Student: The target is a nucleotide-binding universal stress UspA family protein from Chitinophaga.

Target sequence: MKNILIPTDFSIRSLSYVHSIVAQHPYEPVNIIFMHALEMPDSLFDLITYTRNSRHTELITADFRDGCEIIRNKYSSAINQLKVEFFHGNTRAAFRNFLQAQNIDLIIQPADHGYNPPSKRSYDPEKLISKCKYPVMKIQLLRSKPMAAKSTISALLLATE

Starting minibinder: SSVEGLTEEEIRYRIQMLTNLPERLKAIDAGAEPEEMKQLALLALEFLAQSPEEIERLRRLVKEADTPEKGRAAKEEVLRAIEESYDRYFKALQ

Computed backbone of the complex, before any changes:
Amino acid sequence: MKNILIPTDFSIRSLSYVHSIVAQHPYEPVNIIFMHALEMPDSLFDLITYTRNSRHTELITADFRDGCEIIRNKYSSAINQLKVEFFHGNTRAAFRNFLQAQNIDLIIQPADHGYNPPSKRSYDPEKLISKCKYPVMKIQLLRSKPMAAKSTISALLLATE
Amino acid sequence: SSVEGLTEEEIRYRIQMLTNLPERLKAIDAGAEPEEMKQLALLALEFLAQSPEEIERLRRLVKEADTPEKGRAAKEEVLRAIEESYDRYFKALQ
């Protein structure tokens, strides 16, 4: 069973990569790990405060949580586990250790250039992904712009496949 | 052991802290910046997979370091304990 890493800014669009992943793994279920990358602060005072917040779950939007539930229900036989993990730091060594600790088999590299950081410490891990020695799958969504018409989480996820 | 009662999520978080903190601690000259070294070392102790007795020994070693030599020795002891704790946490995930 493969462990597949998807970088996320907690946008609904970041969930849309799941459709392609499920389509490319028809023979057994997969585990989906959404990763949000956070830089650690430089000052000691901020570092102490930062490290005592072990989950950073306040960054996960309500729409993203709802989208995850829709994806779990839609792909209940194809997805064994779907979770969010925070990557703390910004070095190749830290990223390698994170990938090993999560037993990652495949990393998704978004090709859309659409990362919108939800916080000052959030960053696009594109460079870390492009330079790691893990298998990488590039995925470009068919629509690079959001639909302007009716938008619900379900409609957005279905429309951006 | 000192990993008893931790969830996998908690262990993975501690692995990440024990990966990131050593580089910062190594970069501090314990003789020139003893208070920065001490505060960072004390923070690192919160993530160790060591017995309560060993953690208290290290805490005292750090707090009582009042010469550059003692500061460097305390720093090296903490770095060793970080490496040992990292290995224990990583083995616990396997």
């Amino acid at each position: 069973m493969k462990n597949i890493l998807i970088p996320t800014d907690f946008s609904i669009r970041s969930l849309s990569y799941v459709h392609s992943i499920v389509a490319q793994h028809p023979y057994e279920p997969v585990n989906i790990i959404f990763m949000h990358a956070l830089e650690m602060p430089d000052s000691l005072f901020d570092l102490i405060t930062y490290t005592r917040n072990s989950r950073h779950t306040e960054l996960i939007t309500a729409d993203f949580r709802d989208g995850c539930e829709i994806i779990r229900n839609k792909y209940s036989s194809a997805i064994n586990q779907l979770k969010v993990e925070f990557f703390h730091g910004n070095t190749r060594a830290a990223f390698r250790n994170f990938l090993q600790a999560q037993n990652i088999d495949l990393i998704i590299q978004p090709a859309d250039h659409g990362y919108n950081p939800p916080s000052k410490r959030s960053y696009d891990p594109e460079k870390l992904i492009s330079k790691c020695k893990y298998p990488v799958m590039k995925i470009q969504l068919l629509r690079s712009k959001p639909m302007a018409a009716k938008s619900t989480i379900s409609a957005l996820l279905l429309a951006t496949e | 052991s000192s990993v008893e009662g931790l969830t996998e999520e908690e262990i993975r978080y501690r692995i990440q802290m024990l990966t990131n903190l050593p580089e910062r601690l190594k970069a501090i000259d314990a003789g020139a910046e003893p208070e920065e070294m001490k505060q960072l070392a004390l923070l690192a102790l919160e993530f160790l997979a060591q017995s309560p007795e060993e953690i208290e020994r290290l805490r005292r070693l750090v707090k009582e370091a009042d010469t550059p030599e003692k500061g460097r020795a305390a720093k090296e002891e903490v770095l060793r304990a970080i490496e040992e704790s990292y290995d224990r946490y990583f083995k616990a995930l396997q």

Tutor: All structures and changes in binding described here are predicted, not measured.

Student: Is the E9Y, R24I mutant predicted to lose affinity?

Tutor: Yes, a great deal. In the binder's first helix, R24 hydrogen-bonds to the backbone of target M40 and P41 and rests against L47. Isoleucine cannot donate those bonds and loses steady contact. Position 9 only grazes the target either way, so R24I is the likelier cause.

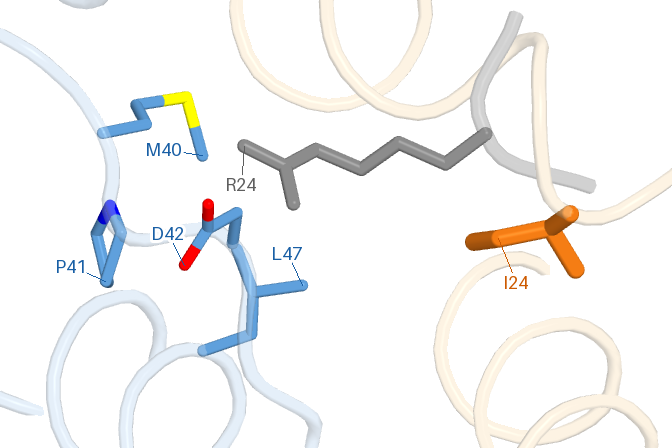
R24I beside target M40, P41 and L47, with the old side chain gray, the new one orange and target residues blue. Each close-up shows one of several predicted models, with close polar atoms joined by dashes; the text goes by what most predictions agree on, which may be fewer bonds.

Student: Describe the change in predicted affinity from Q16Y with L43W.

Tutor: It falls steeply. Q16, in helix 1, hydrogen-bonds to the backbone of target F86 and H88, while L43, in helix 2, meets target L47 and I48. Two bulky rings may not fit, but the mutant cannot be placed reliably, so its contacts are unknown.

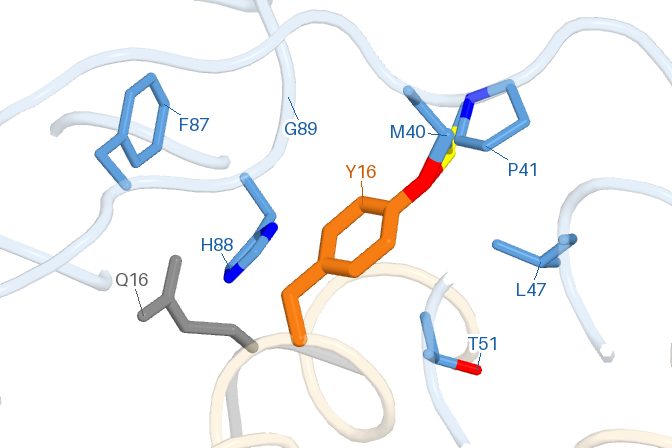
Q16Y with target residues including F87, H88 and G89.

Student: Is Y13W with Y86N expected to retain less affinity than the parent?

Tutor: No, it holds more, and becomes the parent. In helix 1, W13 gives up tyrosine's hydrogen bond to the target T51 backbone, but its broader ring adds N53 to contacts with T51, S54 and H88. In helix 4, N86 loses tyrosine's hold on target N97. Wider packing may explain the gain, though neither substitution is isolated.

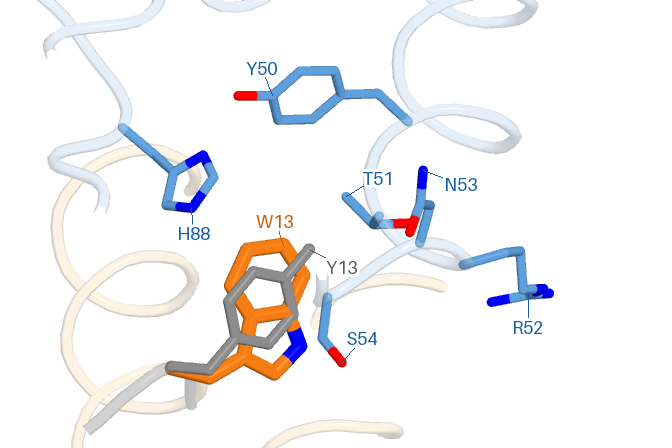
Y13W with target T51, N53, S54 and H88.

Student: Suppose R12Q and F47L were present. Would the modelled binding be poorer?

Tutor: Yes, poorer. Q12, in helix 1, removes a positive charge near target K83 and keeps the backbone bond to A101, which looks harmless. But in helix 2, the binder's smaller L47 hardly reaches target T51, which phenylalanine covered. That lost packing may be the cost.

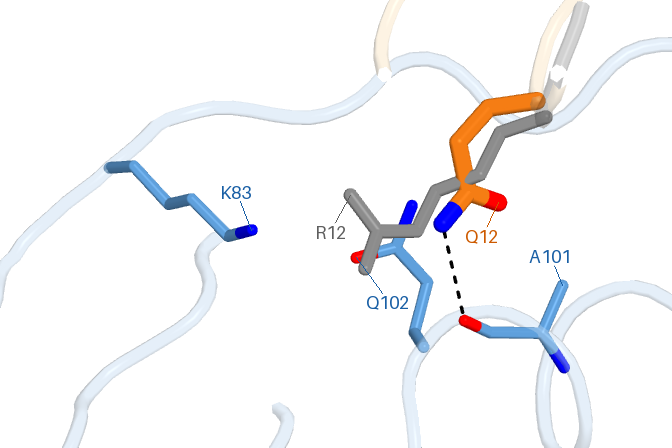
R12Q with target K83, A101 and Q102.

Student: Does R12K with F47W lose predicted affinity?

Tutor: Yes, it does. K12 stays near the like-charged target K83 and hydrogen-bonds to Q102 instead of the A101 backbone. W47 still meets target T51, but binder W13 and M17 lose contact with target N53 and H88 respectively. The larger ring may disturb its neighbours.

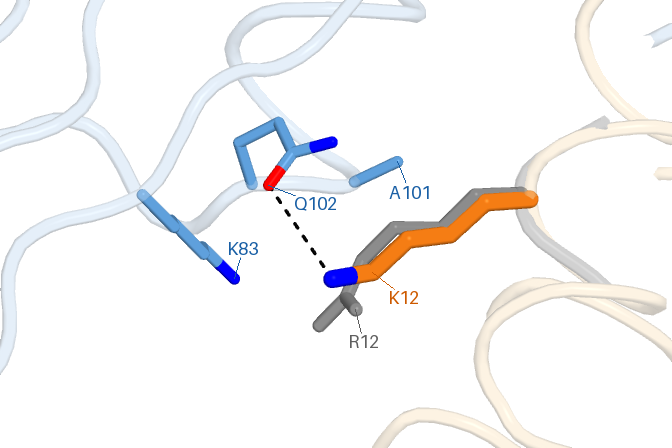
R12K with target K83, A101 and Q102.

Student: How does predicted affinity change with E23L and F90Y?

Tutor: It falls. L23, in helix 1, still touches target T91 but cannot hydrogen-bond to it as glutamate does. Y90, in helix 4, keeps its packing on target N97, Q100 and A101 and adds hydrogen bonds to N97. Extra bonds do not guarantee a gain, and either substitution could be responsible.

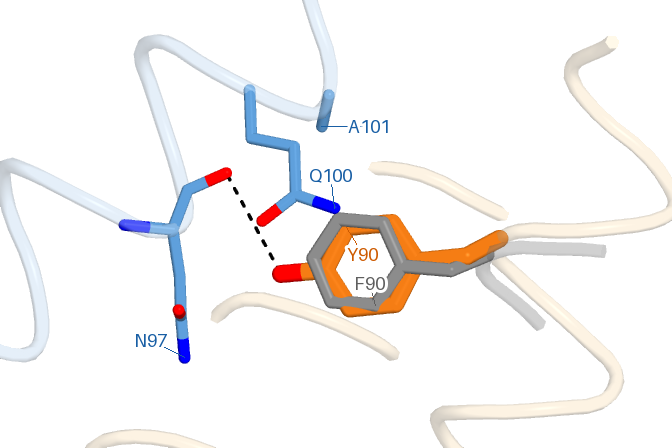
F90Y with target N97, Q100 and A101.

Student: Would S2L with N86L be expected to retain less affinity?

Tutor: No, about the same, so the parent stays. Position 2, in the binder's opening loop, and position 86 have no lasting target contact before or after, so the added hydrophobic surface apparently finds no partner.

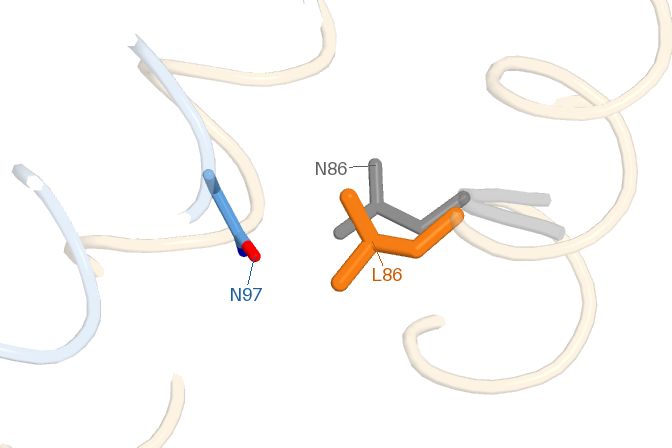
N86L with target N97.

Student: With I28V and L43A, would this be a poorer binder in the predictions?

Tutor: No, about as good as before. Loop position 28 stays off the target. A43 only brushes target I48, where leucine packed, and binder E46 loses its salt bridge to target R52. New contacts, from binder L21 to target T51 and binder E36 to target L44, may compensate.

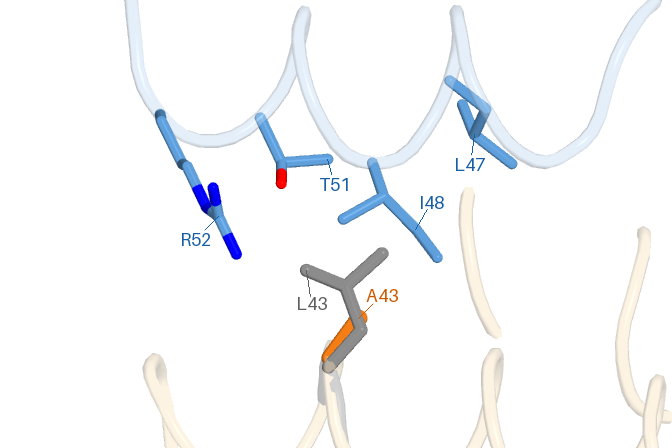
L43A with target L47, I48, T51 and R52.

Student: Is affinity predicted to drop for L21I with L43W?

Tutor: Yes, affinity is lost. In helix 1, I21 loses leucine's contact with target L47. W43 reaches beyond target I48 to T51 and R52, even hydrogen-bonding to T51. Both mutants carrying L43W fare badly, hinting that its bulk is unwelcome, although each has a second substitution.

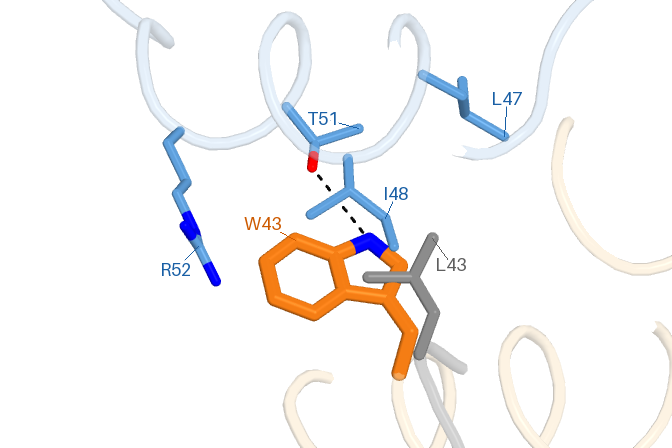
L43W with target L47, I48, T51 and R52.

Student: What happens to predicted affinity with Q16M and E23R?

Tutor: It holds steady. M16 gives up glutamine's backbone bonds but lies against target F87, H88 and F98, so flexible hydrophobic packing may substitute for them. R23 loses the bond to target T91 and only skims T91 and D42.

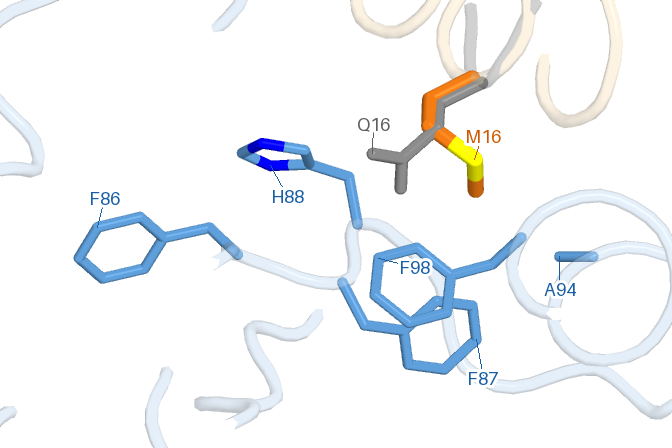
Q16M with target F86, F87, H88 and F98.

Student: Does W13F with R24K retain less computed affinity than the parent?

Tutor: No, about the same. F13 loses target N53 but keeps T51, S54 and H88. K24 preserves the backbone bond to target P41 and the contact with L47, and forms a salt bridge with D42. Unlike isoleucine, lysine remains a long, positive donor, which probably suits this loop.

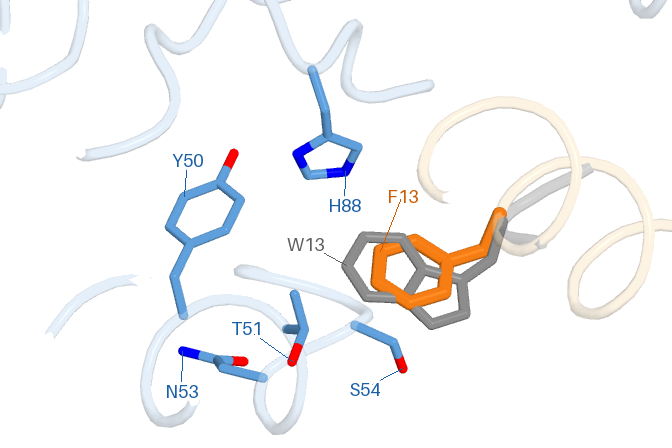
W13F with target T51, N53, S54 and H88.

Student: Suppose R12A and M17H were present. Would predicted binding suffer?

Tutor: Yes, severely. A12 loses the backbone bond to target A101 and scarcely reaches A101 or Q102. In helix 1, H17 keeps target M40 and T51 but loses H88, and puts a polar ring where flexible, hydrophobic methionine sat. Either could account for the fall.

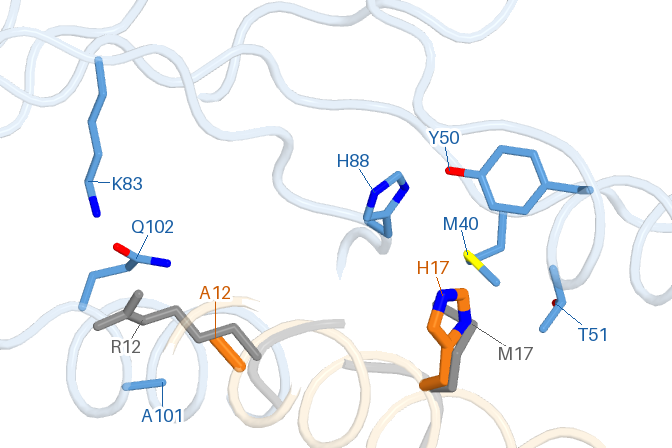
M17H and R12A with target M40, T51, H88, A101 and Q102.

Student: Is P22G with G71Y predicted to lose affinity?

Tutor: No, it gains affinity and becomes the parent. Neither position, in helices 1 and 4 respectively, has steady target contact before or after, and binder R24 even loses a backbone bond to target D42. The contacts do not explain this gain. Removing proline might relax helix 1, but that is conjecture.

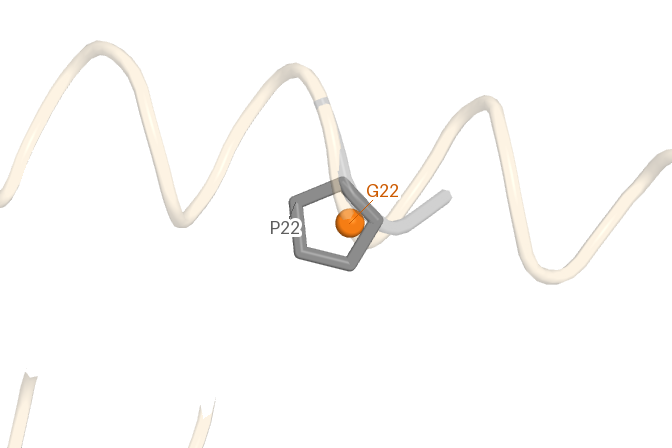
P22G, with no target residue close enough to be drawn.

Student: Describe the predicted effect of W13M with L93F.

Tutor: Affinity falls. M13 keeps only target H88, losing T51, N53 and S54. In helix 4, F93 meets target A101 just as leucine does. The likelier cost is losing the broad aromatic face at position 13.

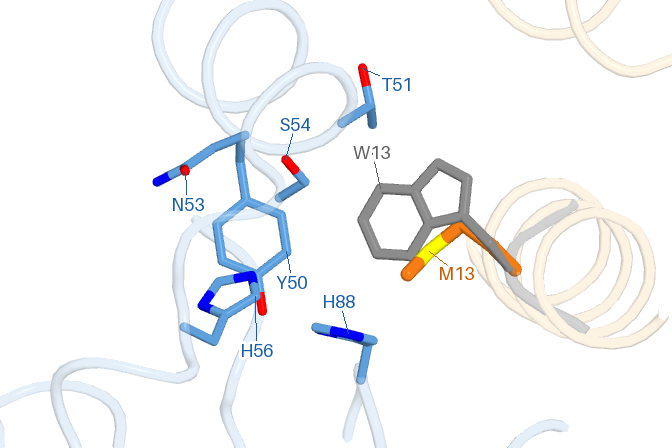
W13M with target T51, N53, S54 and H88.

Student: Is R12K with W13F expected to retain less affinity?

Tutor: No, roughly the same. K12 again trades the bond to target A101 for one to Q102, and F13 keeps all of tryptophan's partners except N53. Since lysine is tolerated here, F47W becomes the stronger suspect in the earlier R12K mutant, although the parent differs.

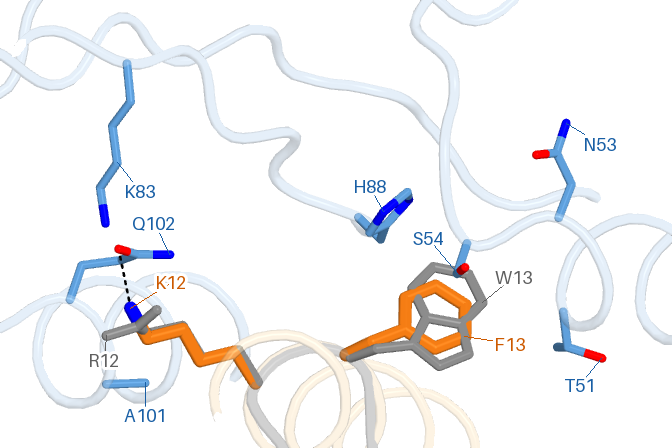
W13F and R12K with target T51, N53, S54, H88, A101 and Q102.

Student: With F90L and L93I, would modelled binding be poorer?

Tutor: No, about as good, and the parent stays. L90 loses target N97 but still covers Q100 and A101, while I93 keeps A101. This patch seems to accept different hydrophobic shapes.

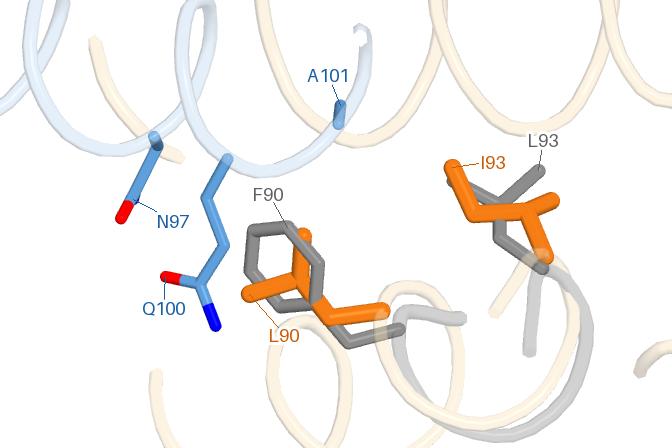
F90L and L93I with target N97, Q100 and A101.

Student: Which design is best overall?

Tutor: The one carrying Y13W, Y86N, P22G and G71Y. It is predicted to bind far better than the start, with a confidently modelled interface.

Final sequence: SSVEGLTEEEIRWRIQMLTNLGERLKAIDAGAEPEEMKQLALLALEFLAQSPEEIERLRRLVKEADTPEKYRAAKEEVLRAIEESNDRYFKALQ

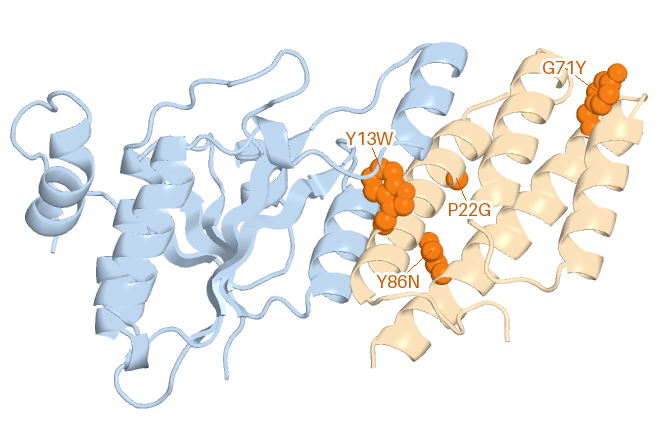
The final complex, with the target pale blue, the binder pale orange and side chains that differ from the start as orange spheres.

Student: What does this target want from a binder?

Tutor: Substitutions come in pairs, so these are inferences. Binder helix 1 carries much of the interface. The predictions favor an aromatic at 13, against target T51, S54 and H88, and arginine or lysine at 24, for the target loop around P41. They favor arginine or lysine at 12, by target A101 and Q102, glutamine or methionine at 16, and methionine at 17, both beside target H88. Binder T19 and N20 add hydrogen bonds to target N97 and H88, though neither is varied.

Elsewhere, they favor binder F47 over target T51, leucine or alanine at 43, and hydrophobic residues at 90 and 93 over target A101. They argue against removing the donor at 24 or the ring at 13, resizing F47, placing tryptophan at 43 or tyrosine at 16, and combining alanine at 12 with histidine at 17.